# Reading antibody mutations against an Acetobacter DUF3850 protein

A tyrosine on a target loop is the landmark of this site, offering the antibody both an aromatic ring and a backbone hydrogen bond. The target is a DUF3850 domain-containing protein from Acetobacter, and the binder is an antibody Fv. All structures and binding outcomes here are computed, and none has been tested experimentally.

Target sequence: MEHPSRREGVRHKLKIKPSYFAALKRGEKTCEIRLNDRDYRVGDVLDFAPIRDDGTYTGEVATYGVSHVLKDFEGLAEGYVALSLR

Starting Fv: VH: QVQLVQSGGGVVQPRRSLRLSCAASGFTLSKYAMHWVRQAPGKGLEWVAVINPIQDEIYYADSVKGRFTVSRDNSKNTLYLQMNSLRAEDTSVYYCARGYYVYRPGSNPNNFFETWGQGTLVTVSS VL: QPVLTQPPSASGSPGQRVTISCSGSSSKIGLIRINWYQQLPGTAPKLLIYSNNKRPSGVPDRFSGSKSGTSASLAISGLQSEDEAVYYCAAPDLSLSDTPVFGGGTKLTVL

Predicted complex (target, then binder):
């Protein structure tokens, strides 16, 4: 019997610095730390859009899955999560 | 000079439609998030809608969902607000604004408007 | 959605210092950057303070912002008659692509 708390993954649209976006695309950045304002869960999908400091969008988008959520961890500021990306 | 110039306002009866225009100069409108903000007479500011440059991602305030449509024409560097099924409570000065979005990991996100249009009055009256 | 509460009015005499408060309805305002807008009568809003305490180019340093806990403040020193305006605080709505939520506005009267 399937666990009753399972839900379909939610797609989140997020903004990111272009340098961090480039690191994501290179496979160097595999973790994202954010305020848990959207109740991130394993199986959710993150669409990242890079935005420059002057407010311009680069026009790129990259999509990553959430494979793990670390929360309520002493090394994180209250309300923040670390998201493992795949 | 960075500038937003608005047009298209007026007096209109309830349940009718009106389209507002916001022409940009001094910058490429399609590279920025562009917003509509309104202000009813004697009242505060209310955010209405945004169009983001990424695949025309669009969000609306609940008060206008299903009735208002944001669009842009990149060849004319112009933002539009199509307002359908107008109601008396839509009576406002409508502003367009260019958004700045700042996010750094480990800090709070921010979004603010440094460039505003001059405002266009829409009056919905029987 | 966050609710931002401002006093509906404030007043001061020329040369005085006035402080306008902005308080959030939840602990999330303590995690969100506050922006301030000035609206002179019959004009579009103008960005006055962004990210709690930063001034855009062209805004005099007699305008300052601060934030502590769930409360933010705009301070205007050396008050001038042209400062008579409505002042709005704003914060991003994280549930709606960080679009702004505005406070109700504070009408400043210069006596």
């Amino acid at each position: 019997m399937e666990h009753p708390s399972r839900r379909e993954g939610v797609r989140h649209k997020l903004k990111i610095k272009p340098s961090y976006f480039a690191a994501l695309k290179r496979g160097e950045k595999t973790c994202e730390i954010r305020l848990n304002d959207r109740d991130y869960r394993v199986g959710d999908v993150l669409d990242f859009a890079p935005i420059r400091d002057d407010g311009t969008y680069t026009g790129e988008v990259a999509t990553y899955g959430v494979s793990h959520v670390l929360k309520d961890f002493e090394g994180l500021a209250e309300g923040y999560v670390a998201l493992s990306l795949r | 000079q960075v500038q937003l110039v608005q047009s298209g306002g007026g007096v209109v009866q309830p349940r009718r439609s009106l389209r507002l225009s916001c022409a940009a100069s001094g910058f490429t409108l399609s590279k920025y998030a562009m917003h509509w903000v309104r202000q009813a007479p004697g009242k505060g500011l209310e955010w209405v809608a945004v169009i983001n440059p990424i695949q025309d991602e669009i969000y609306y305030a609940d008060s206008v969902k299903g009735r208002f449509t944001v669009s842009r024409d990149n060849s004319k560097n112009t933002l539009y607000l199509q307002m359908n099924s107008l109601r008396a409570e839509d009576t406002s000065v409508y502003y367009c604004a260019r958004g700045y979005y700042v996010y750094r990991p480990g800090s709070n996100p921010n979004n603010f408007f440094e460039t505003w249009g001059q405002g266009t009055l829409v009056t919905v009256s029987s | 959605q966050p609710v931002l509460t401002q006093p509906p009015s404030a007043s001061g005499s020329p040369g005085q210092r006035v402080t306008i408060s902005c308080s959030g309805s939840s602990s999330k305002i303590g995690l969100i950057r506050i922006n301030w807008y000035q609206q002179l009568p019959g004009t579009a809003p103008k960005l006055l303070i962004y990210s709690n305490n930063k001034r855009p180019s062209g805004v005099p340093d007699r305008f300052s912002g601060s934030k502590s806990g769930t409360s933010a403040s705009l301070a205007i020193s050396g008050l001038q008659s042209e400062d008579e305006a409505v002042y709005y605080c704003a914060a991003p709505d994280l549930s709606l692509s960080d679009t702004p939520v505005f406070g109700g506005g504070t009408k400043l009267t210069v006596l």

Numbering is sequential along each chain, not by an antibody scheme. At the start, the landmark, target Tyr57, rests against heavy-chain Pro53 and Ile54 and pairs its backbone with that of heavy-chain Lys31. Each variant is built on, and compared with, the incumbent: the best design so far.

## Heavy-chain Y100R and light-chain L94S

What is the net effect on binding of making heavy-chain Y100R and light-chain L94S together?

Prediction: A net gain, and both mutations carry forward. In CDR-H3, Arg100 keeps the tyrosine's contact with target Asp54 and adds a hydrogen bond to the target Asp53 backbone. In CDR-L3, Leu94 simply touches target Asp37, whereas Ser94 also hydrogen-bonds to it and makes a backbone hydrogen bond with target Arg38. Heavy-chain Glu57 loses its salt bridge to target Lys13. Polar side chains plausibly suit these aspartate-bearing loops, but neither mutation can be credited alone.

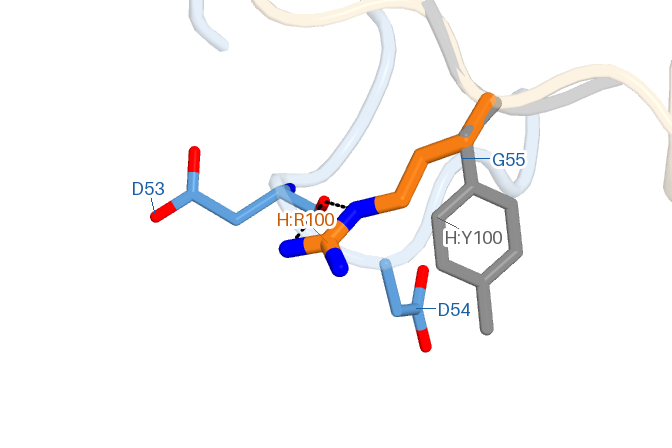
Heavy-chain Y100R, with the old side chain gray, the new one orange, and target Asp53, Asp54 and Gly55 blue. Each close-up shows one of several predicted models, with close polar atoms joined by dashes; the description keeps to bonds found in a majority of the models.

## Light-chain L96D

Which direction does binding move with light-chain L96D?

Prediction: Upward, making this the incumbent. Leu96 in CDR-L3 has no lasting target partner. Asp96 forms a salt bridge with target Arg38, lies against target Lys13 while hydrogen-bonding to its backbone, and makes a backbone hydrogen bond with target Lys15. A carboxylate appears well matched to this basic patch.

Elsewhere, the heavy-chain Glu57 salt bridge returns, heavy-chain Tyr103 reaches target Tyr20, and light-chain Ser95 gains a backbone hydrogen bond with target Arg38. Light-chain Ser97 gives up its bond to target Lys15.

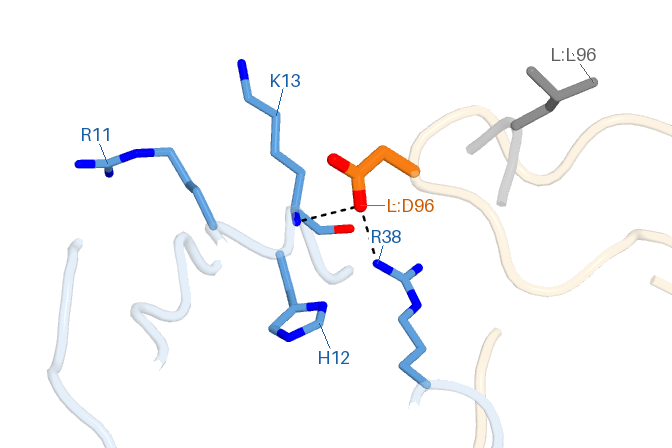
Light-chain L96D near target Lys13 and Arg38, with the old binder superimposed on the new pose.

## Heavy-chain I54F

Should you expect heavy-chain I54F to leave binding intact, or change it?

Prediction: Change it, for the worse, so Ile54 stays. This CDR-H2 isoleucine touches target Tyr57 and Gly59. Phenylalanine keeps the former and trades the latter for target Lys13, Ala49 and Val61, while heavy-chain Tyr103 leaves target Tyr20. The ring reaches more widely but may fit less comfortably than the compact branched side chain.

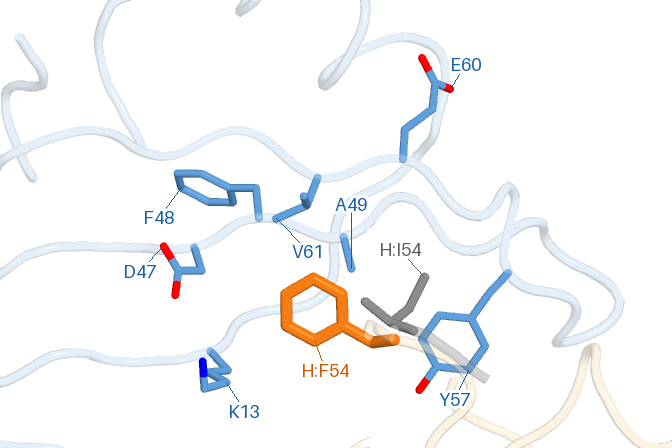
Heavy-chain I54F among target Lys13, Ala49, Tyr57 and Val61.

## Heavy-chain E57R

Which binds more tightly, the heavy-chain E57R variant or the incumbent?

Prediction: The incumbent, which is retained. Glu57 in CDR-H2 forms a salt bridge with target Lys13. Arginine still touches that lysine but sets positive charge beside positive charge, a likely cause of the decline. Heavy-chain Pro105 gains contact with target Lys17, but the losses include the backbone hydrogen bond between light-chain Asp96 and target Lys15.

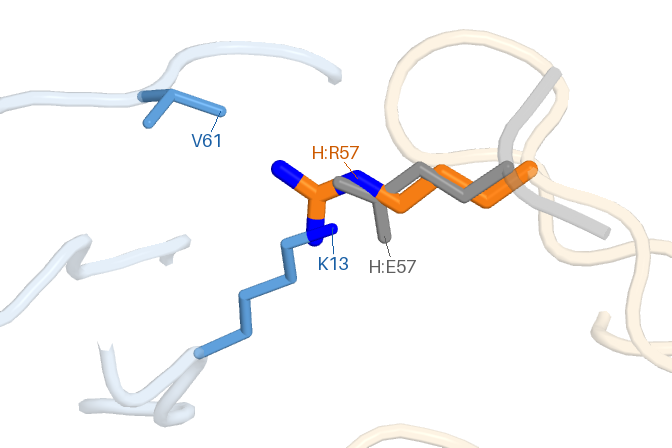
Heavy-chain E57R beside target Lys13 and Val61.

## Heavy-chain G106W

How does heavy-chain G106W fare against the incumbent?

Prediction: It probably underperforms by a wide margin, and it is dropped. Gly106 in CDR-H3 only grazes target Ile33, Arg34, Leu35 and Tyr80. With tryptophan, no reliable bound arrangement emerges, so new contacts cannot be read. There may be too little room for an indole, or the loop may need glycine's backbone freedom.

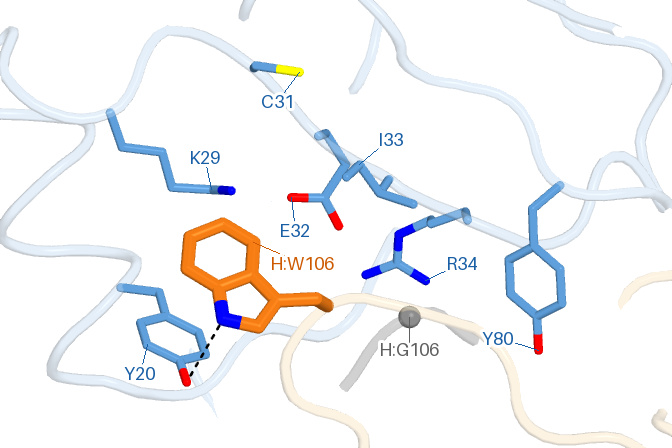
Heavy-chain G106W with target Tyr20, Ile33, Arg34 and Tyr80.

## Heavy-chain Y103W

What is the net effect on binding of heavy-chain Y103W?

Prediction: A net loss, so Tyr103 remains. This CDR-H3 tyrosine nestles against target Ile16, Lys17 and Tyr20. Tryptophan holds on to the lysine but exchanges the others for target Ile51. The larger ring seems unable to take the same seat, a reminder that aromatic side chains are not interchangeable.

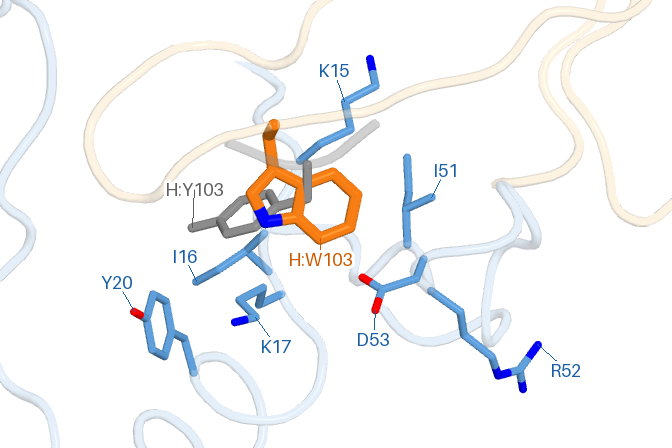
Heavy-chain Y103W near target Ile16, Lys17, Tyr20 and Ile51.

## Light-chain S94Q

Which way does binding move with light-chain S94Q?

Prediction: Downward, and Ser94 is kept. In this comparison, serine and glutamine both touch target Asp37 and make a backbone hydrogen bond with target Arg38. The longer side chain adds no partner, and the contacts do not explain the decline.

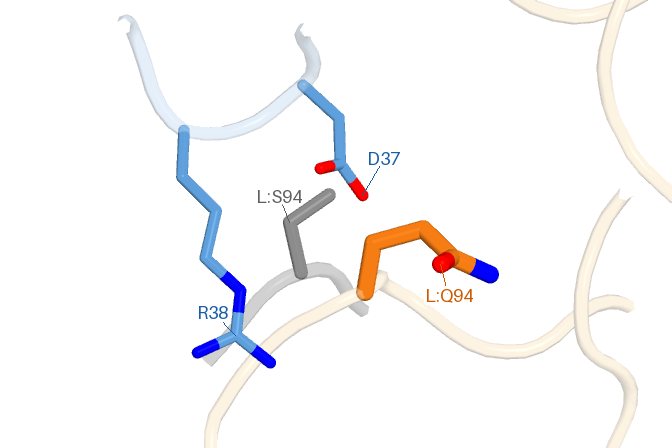
Light-chain S94Q beside target Asp37 and Arg38.

## Light-chain K28R

Should light-chain K28R leave binding intact, or change it?

Prediction: Leave it essentially intact, and the incumbent stands. Lys28 in CDR-L1 makes no persistent target contact, and arginine merely brushes target Asn36 and Asp37. Keeping the same charge at the rim of the interface apparently matters little.

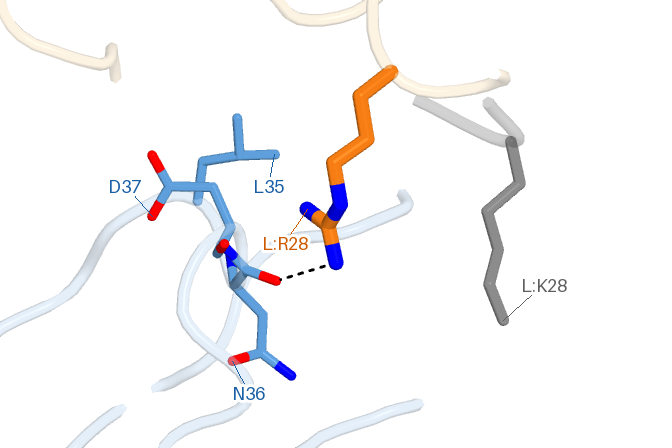
Light-chain K28R near target Leu35, Asn36 and Asp37, with the old binder overlaid on the new pose.

## Light-chain I29V

Compare the light-chain I29V variant with the incumbent: which binds more tightly?

Prediction: Neither; they look equivalent, and Ile29 stays. At this stage, neither side chain at this CDR-L1 position consistently reaches the target, so trimming a carbon presumably leaves the interface undisturbed.

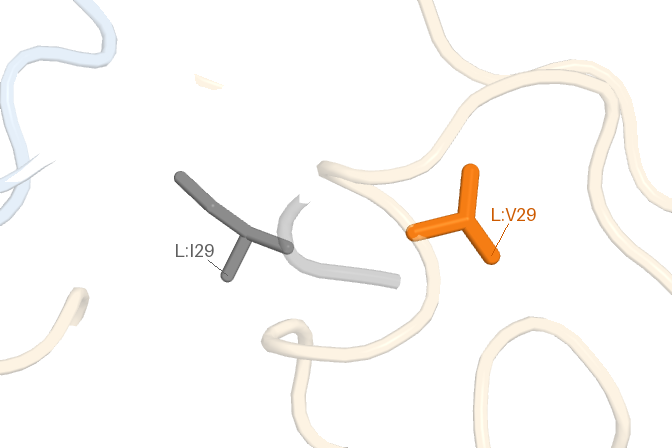
Light-chain I29V, with the old binder overlaid on the new pose and no target residue near enough to draw.

## Heavy-chain Y101K

How does heavy-chain Y101K measure up to the incumbent?

Prediction: It probably falls far short, and Tyr101 is retained. This CDR-H3 ring lies against target Lys15 and Ile51, while the lysine variant cannot be placed on the target with confidence. A reasonable inference is that it removes a broad packing surface and brings positive charge toward a target lysine.

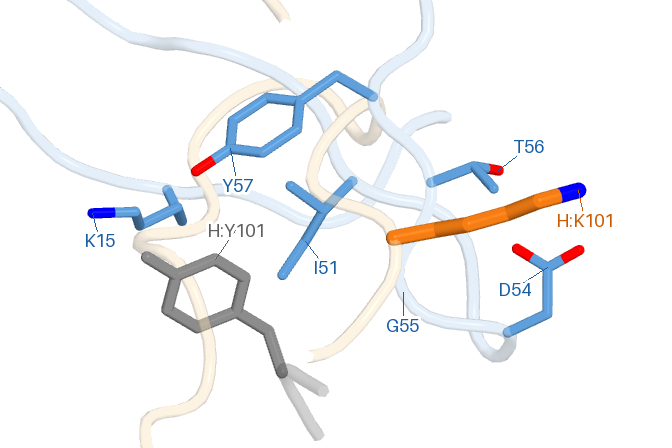
Heavy-chain Y101K near target Lys15 and Ile51, with the variant superimposed on the earlier pose.

## Heavy-chain E57L and Y103G

What is the net effect on binding of combining heavy-chain E57L and Y103G?

Prediction: A large net loss, and neither mutation is kept. In the incumbent, Glu57 pairs with target Lys13, and Tyr103 contacts target Ile16, Lys17 and Tyr20. The variant lacks both the charge and the ring, and yields no trustworthy complex. Glycine could leave a gap and loosen CDR-H3, but the effects of the mutations cannot be separated.

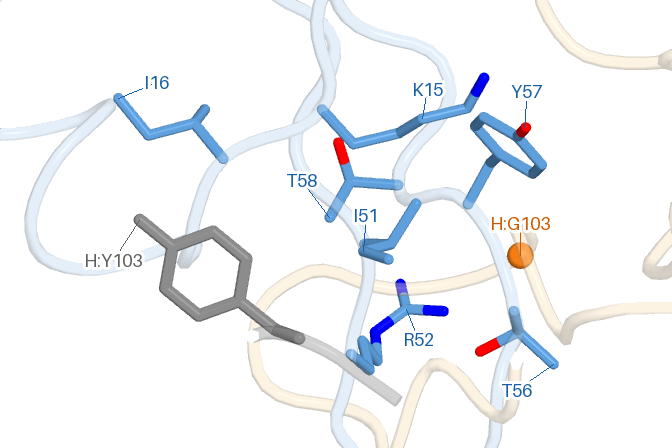
Heavy-chain Y103G near target Lys15, Ile16 and Ile51, with the variant superimposed on the earlier pose.

## Heavy-chain E57W

Which direction does binding move with heavy-chain E57W?

Prediction: Sharply upward, giving a new incumbent. Tryptophan forfeits the salt bridge to target Lys13 but still lies against that residue and extends to target Ala49. Heavy-chain Ile54 gains target Val61, although heavy-chain Tyr103 loses target Tyr20.

Lysine has a long hydrocarbon stem, and an indole covering it and the neighboring nonpolar strand surface may be worth more than the ion pair. Unlike arginine, tryptophan brings no repelling charge. Leucine, tried only alongside Y103G, cannot tell us whether a smaller nonpolar group would serve.

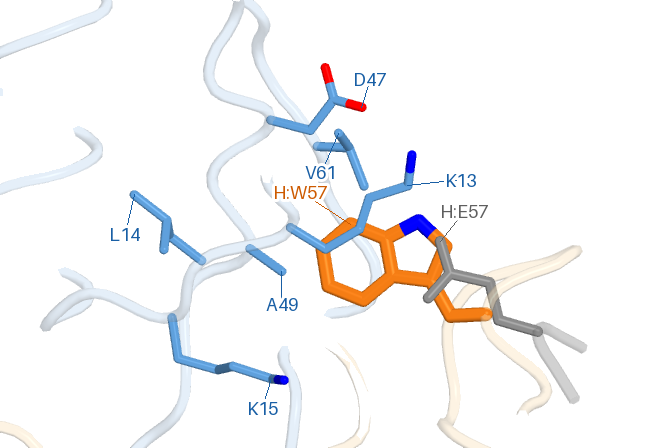
Heavy-chain E57W with target Lys13, Ala49 and Val61.

## Heavy-chain I54F alongside Trp57

With heavy-chain Trp57 in place, should you expect heavy-chain I54F to leave binding intact, or change it?

Prediction: Change it, much for the worse, so Ile54 stays. Both side chains touch target Ala49, Tyr57, Gly59 and Val61, so the contacts alone offer no explanation. Crowding would fit the poorer result for phenylalanine in both backgrounds, with the nearby tryptophan perhaps leaving even less room.

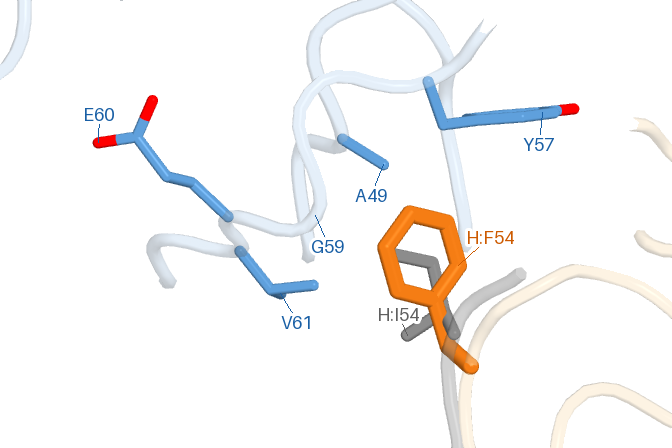
Heavy-chain I54F among target Ala49, Tyr57, Gly59 and Val61.

## Heavy-chain S107G

Which binds more tightly, the heavy-chain S107G variant or the incumbent?

Prediction: The variant, which takes over. Serine and glycine at this CDR-H3 position both just skim target Tyr80, so local contacts do not account for the gain. Elsewhere, light-chain Ile29 now meets target Leu35. Glycine's flexibility may let the loops settle differently.

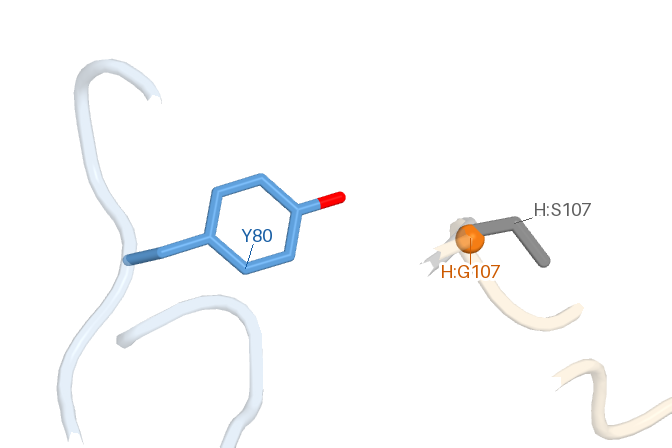
Heavy-chain S107G beside target Tyr80.

## Light-chain L31Y

How does light-chain L31Y perform relative to the incumbent?

Prediction: It probably matches it, and it is not adopted. By now, Leu31 in CDR-L1 has no stable target contact. Tyrosine reaches target Leu35 and Tyr80 and hydrogen-bonds to the target Glu78 backbone, but light-chain Ile29 loses target Leu35. These changes may offset each other.

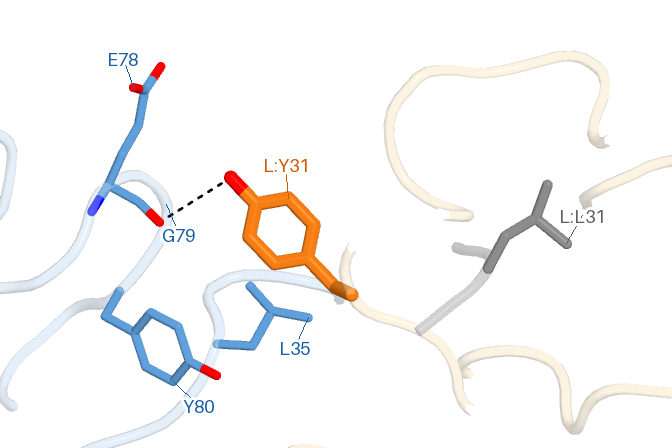
Light-chain L31Y near target Leu35, Glu78 and Tyr80, with the old binder overlaid on the new pose.

## The resulting design

The best design overall combines heavy-chain E57W, Y100R and S107G with light-chain L94S and L96D. It is predicted to bind far better than the starting Fv, with a confidently modeled interface.

Final Fv: VH: QVQLVQSGGGVVQPRRSLRLSCAASGFTLSKYAMHWVRQAPGKGLEWVAVINPIQDWIYYADSVKGRFTVSRDNSKNTLYLQMNSLRAEDTSVYYCARGRYVYRPGGNPNNFFETWGQGTLVTVSS VL: QPVLTQPPSASGSPGQRVTISCSGSSSKIGLIRINWYQQLPGTAPKLLIYSNNKRPSGVPDRFSGSKSGTSASLAISGLQSEDEAVYYCAAPDSSDSDTPVFGGGTKLTVL

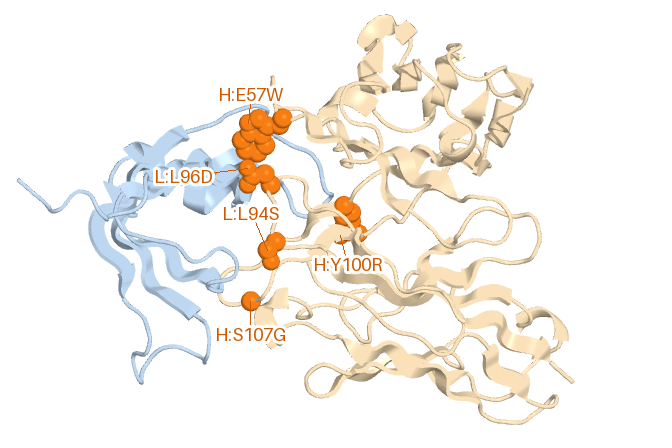
The whole final complex, with the target pale blue, the binder pale orange, and side chains that differ from the start as orange spheres.

## What this target wants from a binder

In CDR-H2, the predictions favor nonpolar side chains of the appropriate size: a broad tryptophan at heavy-chain 57 over target Lys13, Ala49 and Val61, and a compact isoleucine at heavy-chain 54 against target Tyr57. In CDR-H3, they favor keeping Tyr101 against target Lys15 and Ile51, and Tyr103 against target Ile16 and Lys17, where it finally also hydrogen-bonds to target Glu32. Glycine is preferred at heavy-chain 106 and 107.

Among polar contacts, the clearest preference is for aspartate at light-chain 96, which engages target Arg38 and the strand bearing target Lys13 and Lys15. Heavy-chain Arg100 and light-chain Ser94, both beside target aspartates, are favored as a pair.

The predictions argue against positive charge at heavy-chain 57 or 101, which face target lysines. They also discourage extra bulk at heavy-chain 54, 103 and 106, and glutamine at light-chain 94. The mutations tried in CDR-L1 make little predicted difference, even when they add contacts.